# How a minibinder meets a nucleotidyltransferase family protein, side chain by side chain

The target is a nucleotidyltransferase family protein from Cetobacterium, and the binder is an 83-residue minibinder.

Target sequence: MLKKDLYSHRSEILEICENEGIKKLMLFGSTAREESSSISDIDFLVEFKTNKSLFKIIALKHKLEDLLQNNVDLLTPDSLSPYFKNDVLKEAEIFYEA

Starting binder, the first working design: SEARVREVERALERLARRTVRLVRRAKRRGDDDLLDRDLRRFVAAENYILGLAARGGMPAPDRRRVRRFRDRLRDEVVDLGEQ

Co-folded model of the target and the binder:
């Protein structure tokens, strides 16, 4: 998905973030770098206000995919290896913050 | 390359099969904390495997293919845990 197309859905994504108890949603990867194509996956790093079960995290991923009609990779800090964390954080930009 | 993609897919399959056994054990015990821990470790291991493939220079189309494969396996394992 192109970055401009992602941002055209911003208000709907923010509503989901509020309803799902998200503290922070960050965009990273090729979409954040503006190197994506129309078929590129969207990479998000998500922090919740309270712990969520893995079941709820996967449901959120599917909800975003249905909205965006694009594949979404949804990472949490605890699922991110220390080896890659700095690289992700260097390119990440805030998309939503409560 | 096709060989690298299949190598990653095989690693993901081995991880999923091991995790299915752990999930079934946790469910037989009725131990919800163990189930959550095993599933979280599974997801972390998948993300690590995909991260190594990306850092190793896997081309974007191949990375998308292994992500689809990972997602399909993840959905199956997590659905088993939820049942």
């Amino acid at each position: 998905m192109l970055k401009k197309d992602l941002y055209s859905h911003r208000s709907e994504i923010l509503e989901i973030c509020e309803n799902e108890g998200i503290k922070k949603l960050m965009l990273f990867g090729s979409t954040a770098r503006e190197e994506s194509s129309s078929i590129s996956d969207i990479d998000f790093l998500v922090e919740f206000k309270t712990n969520k079960s893995l079941f709820k995290i996967i449901a959120l991923k599917h909800k975003l995919e249905d909205l965006l009609q694009n594949n979404v990779d949804l990472l949490t800090p605890d699922s991110l290896s220390p080896y890659f964390k700095n690289d992700v954080l260097k390119e990440a930009e805030i998309f939503y913050e409560a | 390359s096709e060989a690298r993609v299949r190598e990653v897919e095989r690693a993901l399959e081995r991880l999923a099969r091991r995790t299915v056994r752990l999930v079934r054990r946790a469910k037989r015990r009725g131990d919800d904390d163990l189930l959550d821990r095993d599933l979280r470790r599974f997801v972390a291991a998948e993300n690590y495997i995909l991260g190594l493939a990306a850092r190793g220079g896997m081309p974007a189309p191949d990375r998308r293919r292994v992500r689809r494969f990972r997602d399909r396996l993840r959905d199956e394992v997590v659905d088993l845990g939820e049942q």

Every structure, contact and verdict below is computed; no experiment stands behind any of them.

## From the middle of helix 3 to target Ser79

The first mutant carries Val66Ala. Val66 sits on the binder's helix 3 and has no steady contact with the target. The smaller side chain is predicted to be deleterious, so Val66 stays. Ala66 touches nothing on the target either, yet the whole binder shifts: Arg40 loses its hydrogen bond to the backbone of target Lys52 and its salt bridge with target Asp78. Perhaps the lost bulk matters to the binder's own packing, though the contacts alone cannot show that.

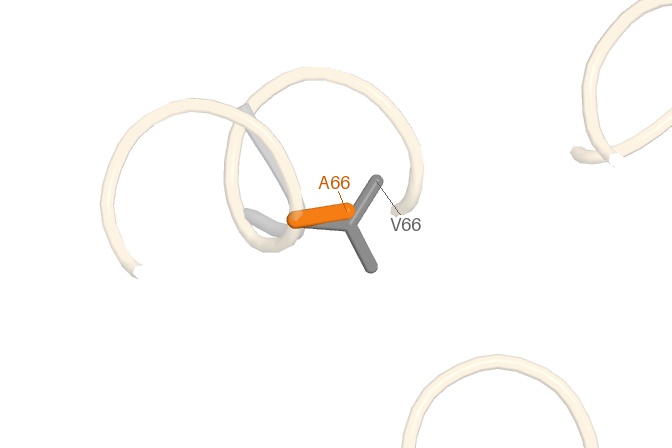
Close-up of Val66Ala, with the old side chain gray, the new one orange and any target residues blue; the old binder is laid onto the new pose, and no target residue is close enough to be drawn. Only one of the repeated predictions is pictured each time, with dashes for its possible hydrogen bonds; the text counts only contacts that most of the models share.

Asn47Lys/Glu82Trp changes both helices. On helix 2, Asn47 hydrogen-bonds with target Ser79, through both its side chain and its backbone; on helix 3, Glu82 lies against target Phe55. The pair is expected to hurt badly, and the working design is unchanged. The model gives no trustworthy placement for the mutant, so its new contacts cannot be read. Lysine is longer than asparagine and charged, and may not fit the same hydrogen bonds, but Trp82 could equally be at fault.

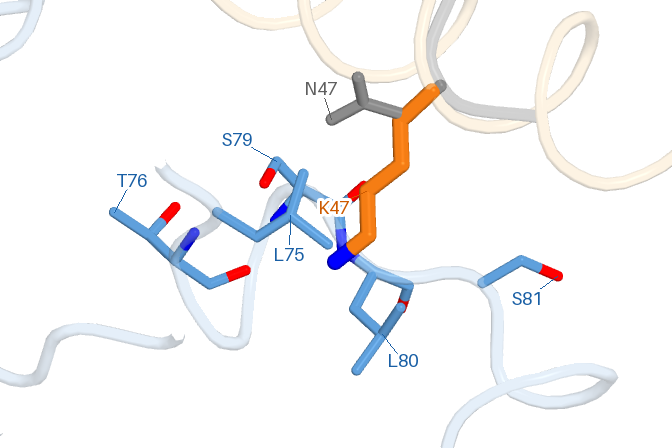
Close-up of Asn47Lys, the variant laid onto the earlier design's pose, with target Leu75, Thr76, Ser79, Leu80 and Ser81.

## The aromatic pair, target Tyr83 and Phe84

In Leu52Val/Asp75Leu, the helix 2 residue Leu52 rests on target Phe84, while Asp75 on helix 3 only grazes target Ile58 and His62. The mutant is predicted to be neutral, and the working design is kept. Val52 makes only slight contact with Phe84, as expected of a shorter side chain, and Leu75 grazes the same two residues as before. Leu39 also loses its contact with target Phe55, but none of this registers as a predicted loss.

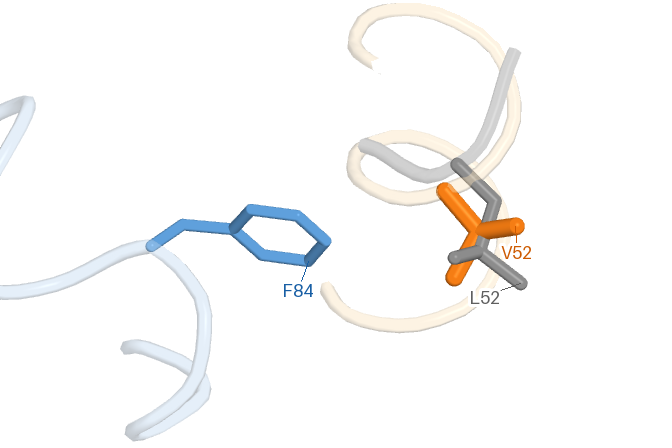
Close-up of Leu52Val with target Phe84.

Arg55Phe tests the far end of helix 2. Arg55 lies against target Tyr83 and Phe84, hydrogen-bonds to the backbone of Tyr83 and forms a salt bridge with target Asp87. The phenylalanine mutant is expected to be a weaker binder, and Arg55 is retained. Phe55 keeps only the contact with Tyr83. A likely reason is that an aromatic ring can stack here but cannot replace arginine's charge or its hydrogen bond.

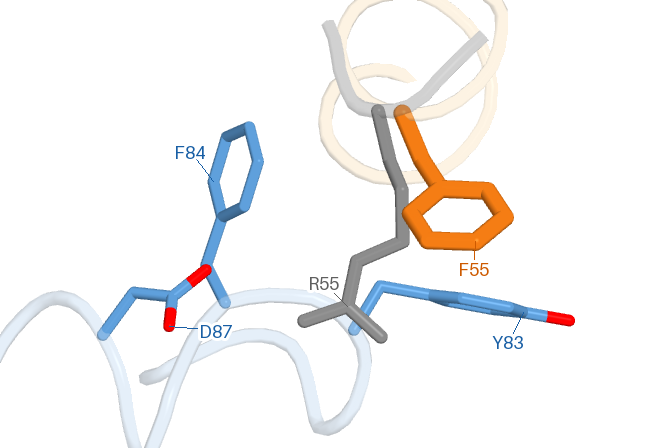
Close-up of Arg55Phe with target Tyr83, Phe84 and Asp87.

Tyr48Phe/Arg70Leu removes a hydroxyl from helix 2 and a charge from helix 3. Tyr48 sits against target Tyr83 and Phe84; Arg70 pairs with target Asp73. A large predicted loss follows, and neither substitution is carried forward. The mutant has no reliable modelled pose. Losing the charge opposite Asp73 is a plausible cause, but the two changes are not separated.

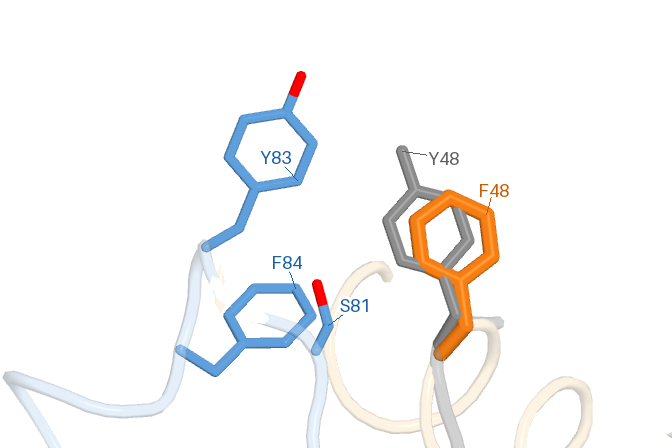
Close-up of Tyr48Phe, the variant laid onto the earlier design's pose, with target Ser81, Tyr83 and Phe84.

## Around target Ile39, Ile58 and Lys52

Arg64Tyr/Arg74Lys alters two helix 3 arginines, Arg64 resting on target Ile39 and Arg74 on target Ile58. This mutant is predicted to be strongly deleterious, and both arginines remain. With no dependable pose, the contacts explain neither substitution's share.

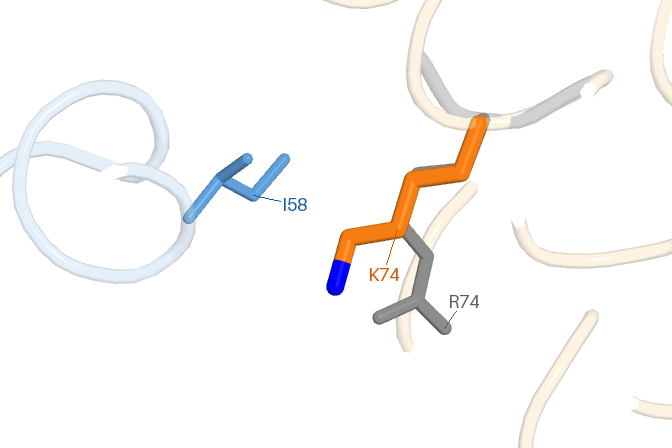
Close-up of Arg74Lys, the variant laid onto the earlier design's pose, with target Ile58.

Arg40Phe/Gly81Ala pairs a helix 2 position with one near the end of helix 3. Arg40 hydrogen-bonds to the backbone of target Lys52 and forms a salt bridge with target Asp78; Gly81 just brushes target Phe55. Together the substitutions are expected to hurt, and the working design stands. Phe40 still lies against Asp78 but has lost both polar interactions, which a hydrocarbon ring cannot make. Ala81 gains a fuller contact with Phe55, evidently not enough to compensate.

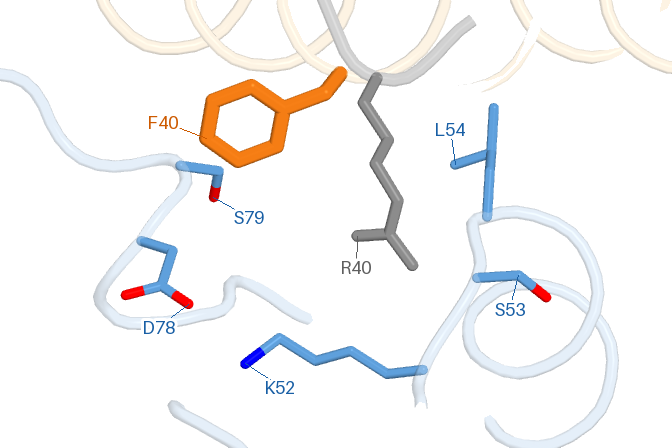
Close-up of Arg40Phe with target Lys52, Ser53, Leu54, Asp78 and Ser79.

## Binder Arg68, beside target Asn71

Arg68Lys is a conservative change on helix 3, where Arg68 makes only light contact with target Asn71. Even so, the lysine mutant is expected to be a weaker binder, and arginine stays. Lys68 touches Asn71 just as lightly, so the contacts do not explain the result.

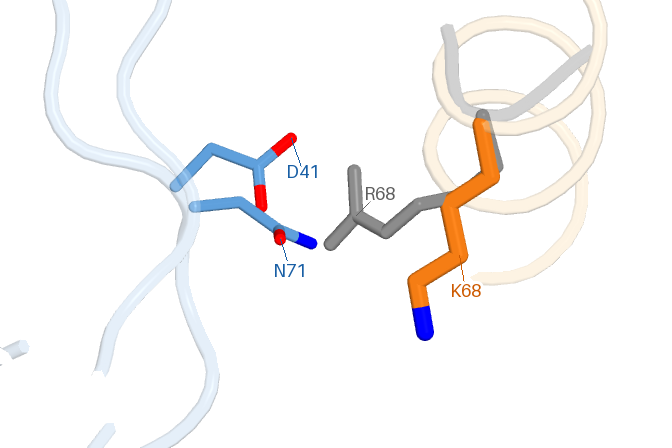
Close-up of Arg68Lys with target Asp41 and Asn71.

Arg68Asn/Asp75Gln shortens the same arginine and neutralizes Asp75, which grazes target Ile58 and His62. The predicted loss is large, and the working design does not move. The model no longer places the binder with any certainty. Both substitutions remove a charge, and either could be responsible.

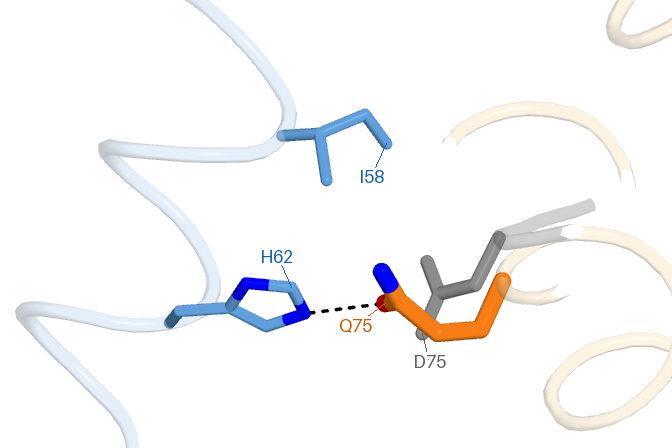
Close-up of Asp75Gln with target Ile58 and His62.

Arg68Asn/Gly81Thr keeps the asparagine but combines it with a bulkier residue at Gly81, which only skims target Phe55. Again the mutant is predicted to be far weaker and is set aside. Its pose is too uncertain to interpret. Asn68 is common to this mutant and the previous one, which casts some suspicion on it without proving its role.

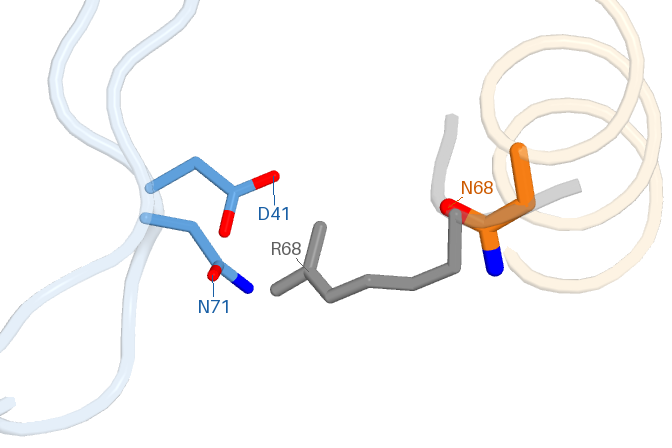
Close-up of Arg68Asn with target Asp41 and Asn71.

## The charged face of helix 3

Arg74Phe/Glu82Val makes two helix 3 positions hydrophobic. Arg74 lies on target Ile58 and Glu82 on target Phe55, so both old side chains already touch greasy residues. The mutant is nevertheless expected to be a much weaker binder, and both original residues stay. No pose can be trusted here. Greasy neighbors alone, it seems, do not make a greasy side chain welcome, though the blame cannot be divided.

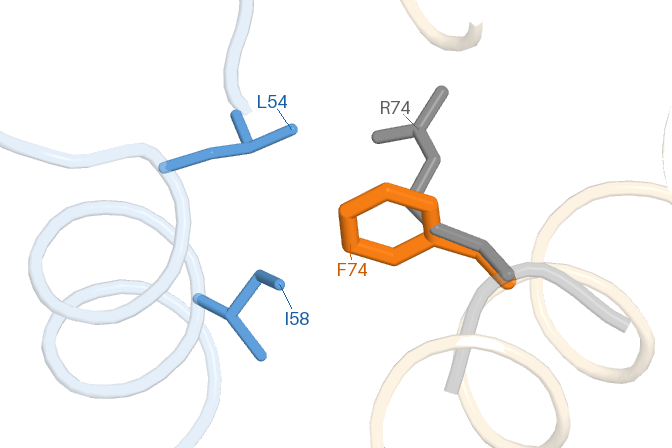
Close-up of Arg74Phe with target Leu54 and Ile58.

Asp71Ser stands alone. Asp71 forms a salt bridge with target Lys61, although it also sits near the like-charged target Glu65. Serine is predicted to be deleterious, and Asp71 is kept. Ser71 hydrogen-bonds with target Asp73 instead, while the binder shifts and Arg40 loses its contacts with target Lys52 and Asp78. The likeliest reason is the lost charge pairing with Lys61, which neutral serine cannot restore.

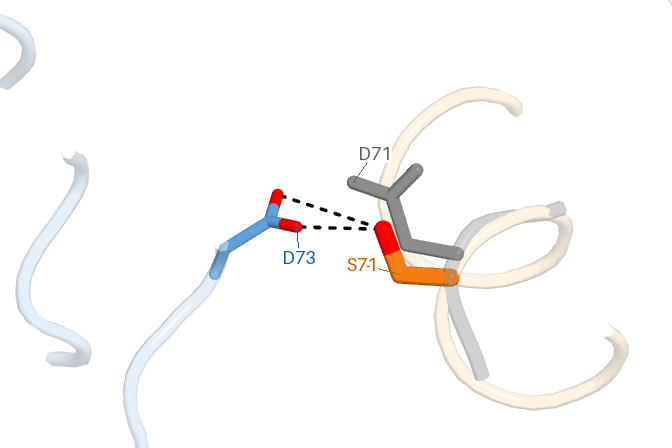
Close-up of Asp71Ser, the old binder laid onto the new pose, with target Asp73.

Arg67Val, another single substitution, replaces the arginine that forms salt bridges with target Asp41, Asp43 and Asp73. It is expected to hurt severely, and the arginine is retained. The mutant is left without a confident placement. Valine carries no charge to offer three acidic residues, which is probably why the loss is so large.

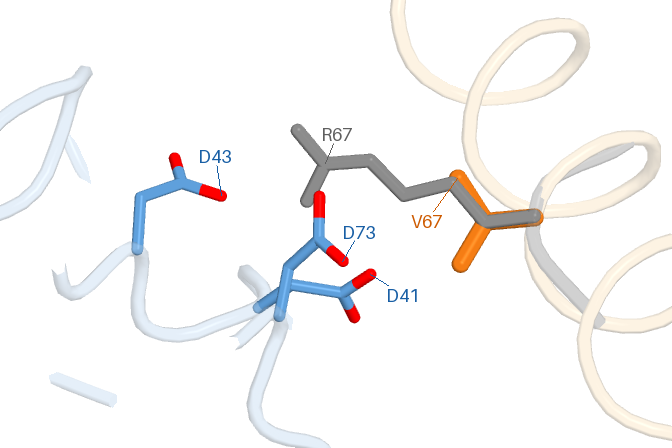
Close-up of Arg67Val, the variant laid onto the earlier design's pose, with target Asp41, Asp43 and Asp73.

## Leu52 and His or Tyr at 48, facing the aromatics again

Leu52Ala/Arg64Gln trims the leucine that rests on target Phe84 and neutralizes the arginine beside target Ile39. A large predicted loss results, leaving the working design as it was. The pose is unresolved. Alanine offers far less surface to an aromatic ring than leucine does, but Gln64 changes at the same time.

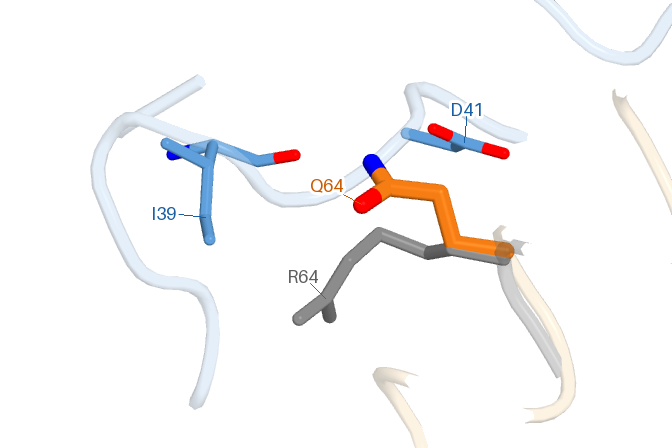
Close-up of Arg64Gln, the variant laid onto the earlier design's pose, with target Ile39 and Asp41.

Tyr48His/Glu82Lys returns to two positions already seen: Tyr48, against target Tyr83 and Phe84, and Glu82, against target Phe55. This mutant is expected to be a stronger binder, and it becomes the working design. His48 still lies against Tyr83 and now hydrogen-bonds with target Ser81; Lys82 keeps the contact with Phe55. Histidine being both aromatic and polar may suit this mixed patch, though the gain belongs to the pair.

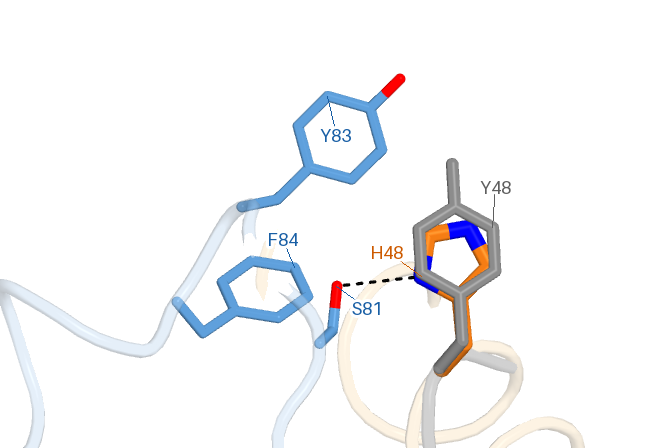
Close-up of Tyr48His with target Ser81, Tyr83 and Phe84.

Ala11Lys/Leu52Ala is built on that new background. Ala11, on helix 1, has no steady target contact, and Leu52 now makes only light contact with target Phe84. The mutant is predicted to be far weaker, so the design with His48 and Lys82 is kept. Lys11 also touches nothing. Ala52 sits against target Tyr83, but Asn47 loses its side-chain hydrogen bond with target Ser79. That loss may contribute, and the smaller residue at 52 is again present in a poor mutant.

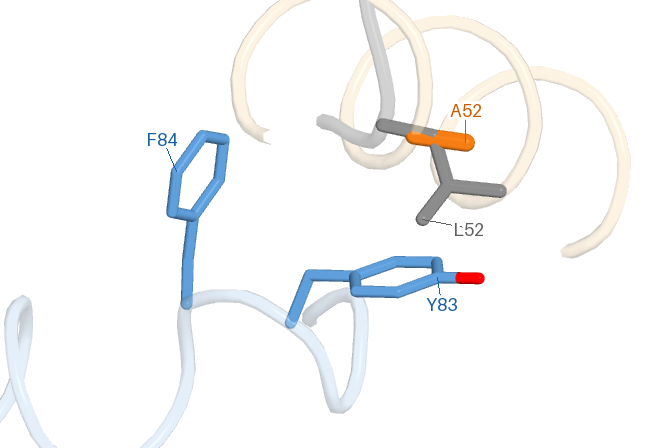
Close-up of Leu52Ala with target Tyr83 and Phe84.

## Facing target Asp78, Leu54 and Lys61

Ala44Glu/Asp75Ile affects both helices. Ala44 lightly touches target Asp78 and Ser79 from helix 2; Asp75 hydrogen-bonds with target His62 in the working design. The combination is expected to be strongly harmful and is dropped. No reliable pose emerges. Glu44 would bring negative charge close to Asp78, and Ile75 cannot make the hydrogen bond to His62; either could account for the loss.

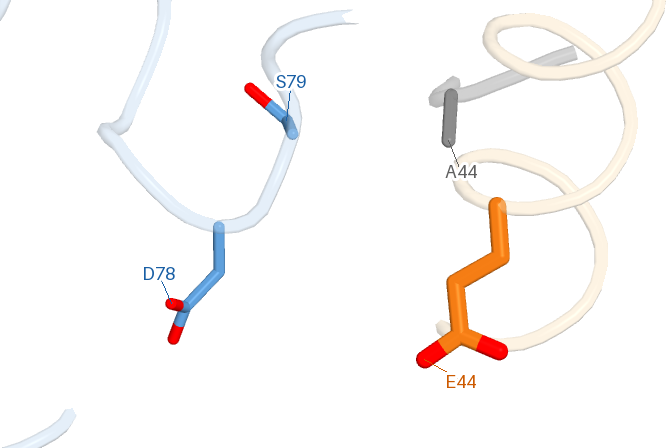
Close-up of Ala44Glu with target Asp78 and Ser79.

Arg40His/Arg64Gln replaces two arginines: Arg40, bonded to the backbone of target Lys52 and to target Asp78, and Arg64, resting on target Ile39. The mutant is predicted to be beneficial and becomes the working design. His40 hydrogen-bonds to the backbones of Lys52 and target Leu54 and lies against Leu54, while Gln64 only brushes Ile39 and target Asp41. A compact polar ring may suit this spot, but the gain is shared by two changes.

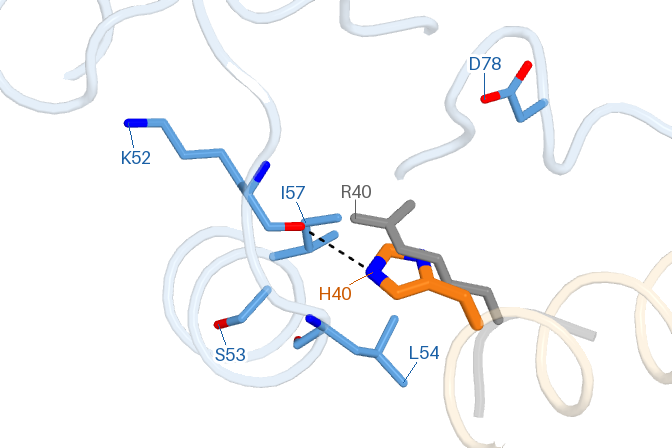
Close-up of Arg40His with target Lys52, Ser53, Leu54, Ile57 and Asp78.

Arg74Glu reverses the charge at a helix 3 position where arginine lies on target Ile58. On its own, this substitution is a predicted gain, and it is carried forward. Glu74 still rests on Ile58 and adds a salt bridge with target Lys61. Opposite charges attracting is the simple explanation: arginine could cover the isoleucine but could not pair with the lysine.

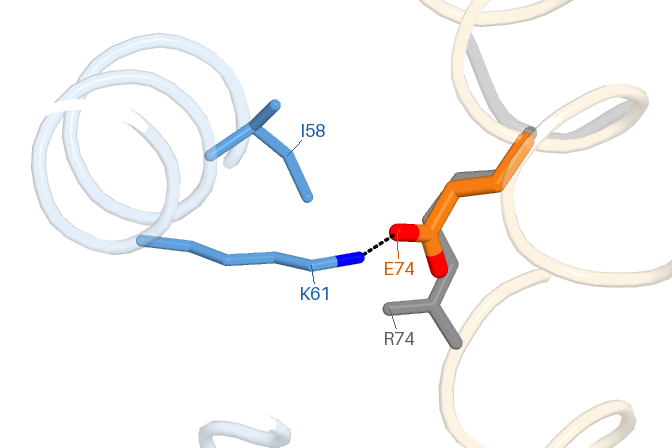
Close-up of Arg74Glu with target Ile58 and Lys61.

## The finished interface

That last mutant is the overall best, predicted to be far stronger than the starting design and modelled with a confident interface. It differs from the start by Arg40His, Tyr48His, Arg64Gln, Arg74Glu and Glu82Lys.

Final binder: SEARVREVERALERLARRTVRLVRRAKRRGDDDLLDRDLHRFVAAENHILGLAARGGMPAPDRQRVRRFRDRLEDEVVDLGKQ

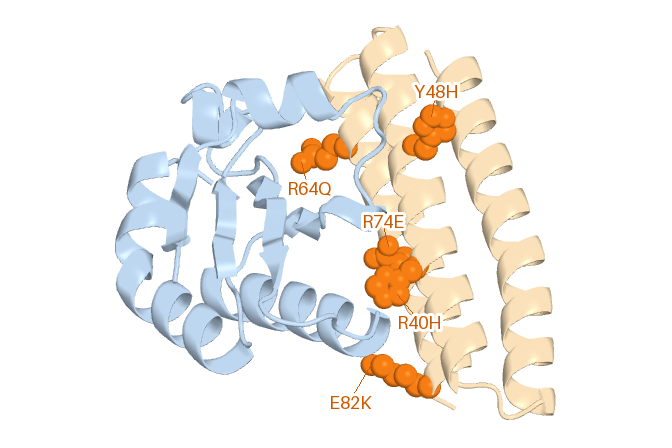
The whole final complex, with the target pale blue, the binder pale orange, and the side chains that differ from the start shown as orange spheres.

## What this target wants from a binder

The predictions favor matching charge to charge along helix 3. Target Asp41, Asp43 and Asp73 call for arginine at 67, where valine alone is very costly. Target Lys61 calls for acids: aspartate at 71, where serine is worse, and glutamate at 74, the one gain isolated to a single substitution. Arginine at 68 is favored over lysine; in the final model it pairs with Asp41.

Helix 2 needs side chains that combine surface with polarity. Position 40 does well with a residue that can hydrogen-bond to the backbone around Lys52 and Leu54; histidine appears in a better mutant and phenylalanine in a worse one, each with a companion change. Histidine at 48 meets Tyr83 and Ser81, with the same caution. Arginine at 55 is preferred to phenylalanine, and Asn47 is worth keeping for its hydrogen bonds to Ser79.

The greasy patch of Leu54, Phe55 and Ile58 is covered by Leu39, Val43 and Val78, none of which is tested here. Leucine at 52 appears replaceable by valine, whereas alanine occurs only in much weaker mutants, always with another change. Lysine at 82 and glutamine at 64 are acceptable in the final setting, but their own effects are unknown.

What the predictions advise against is stripping charge from 67 or 71, and trimming Val66 merely because it touches nothing on the target. Position 75 stays open: leucine there is neutral alongside Val52, while glutamine and isoleucine appear only in poor pairs.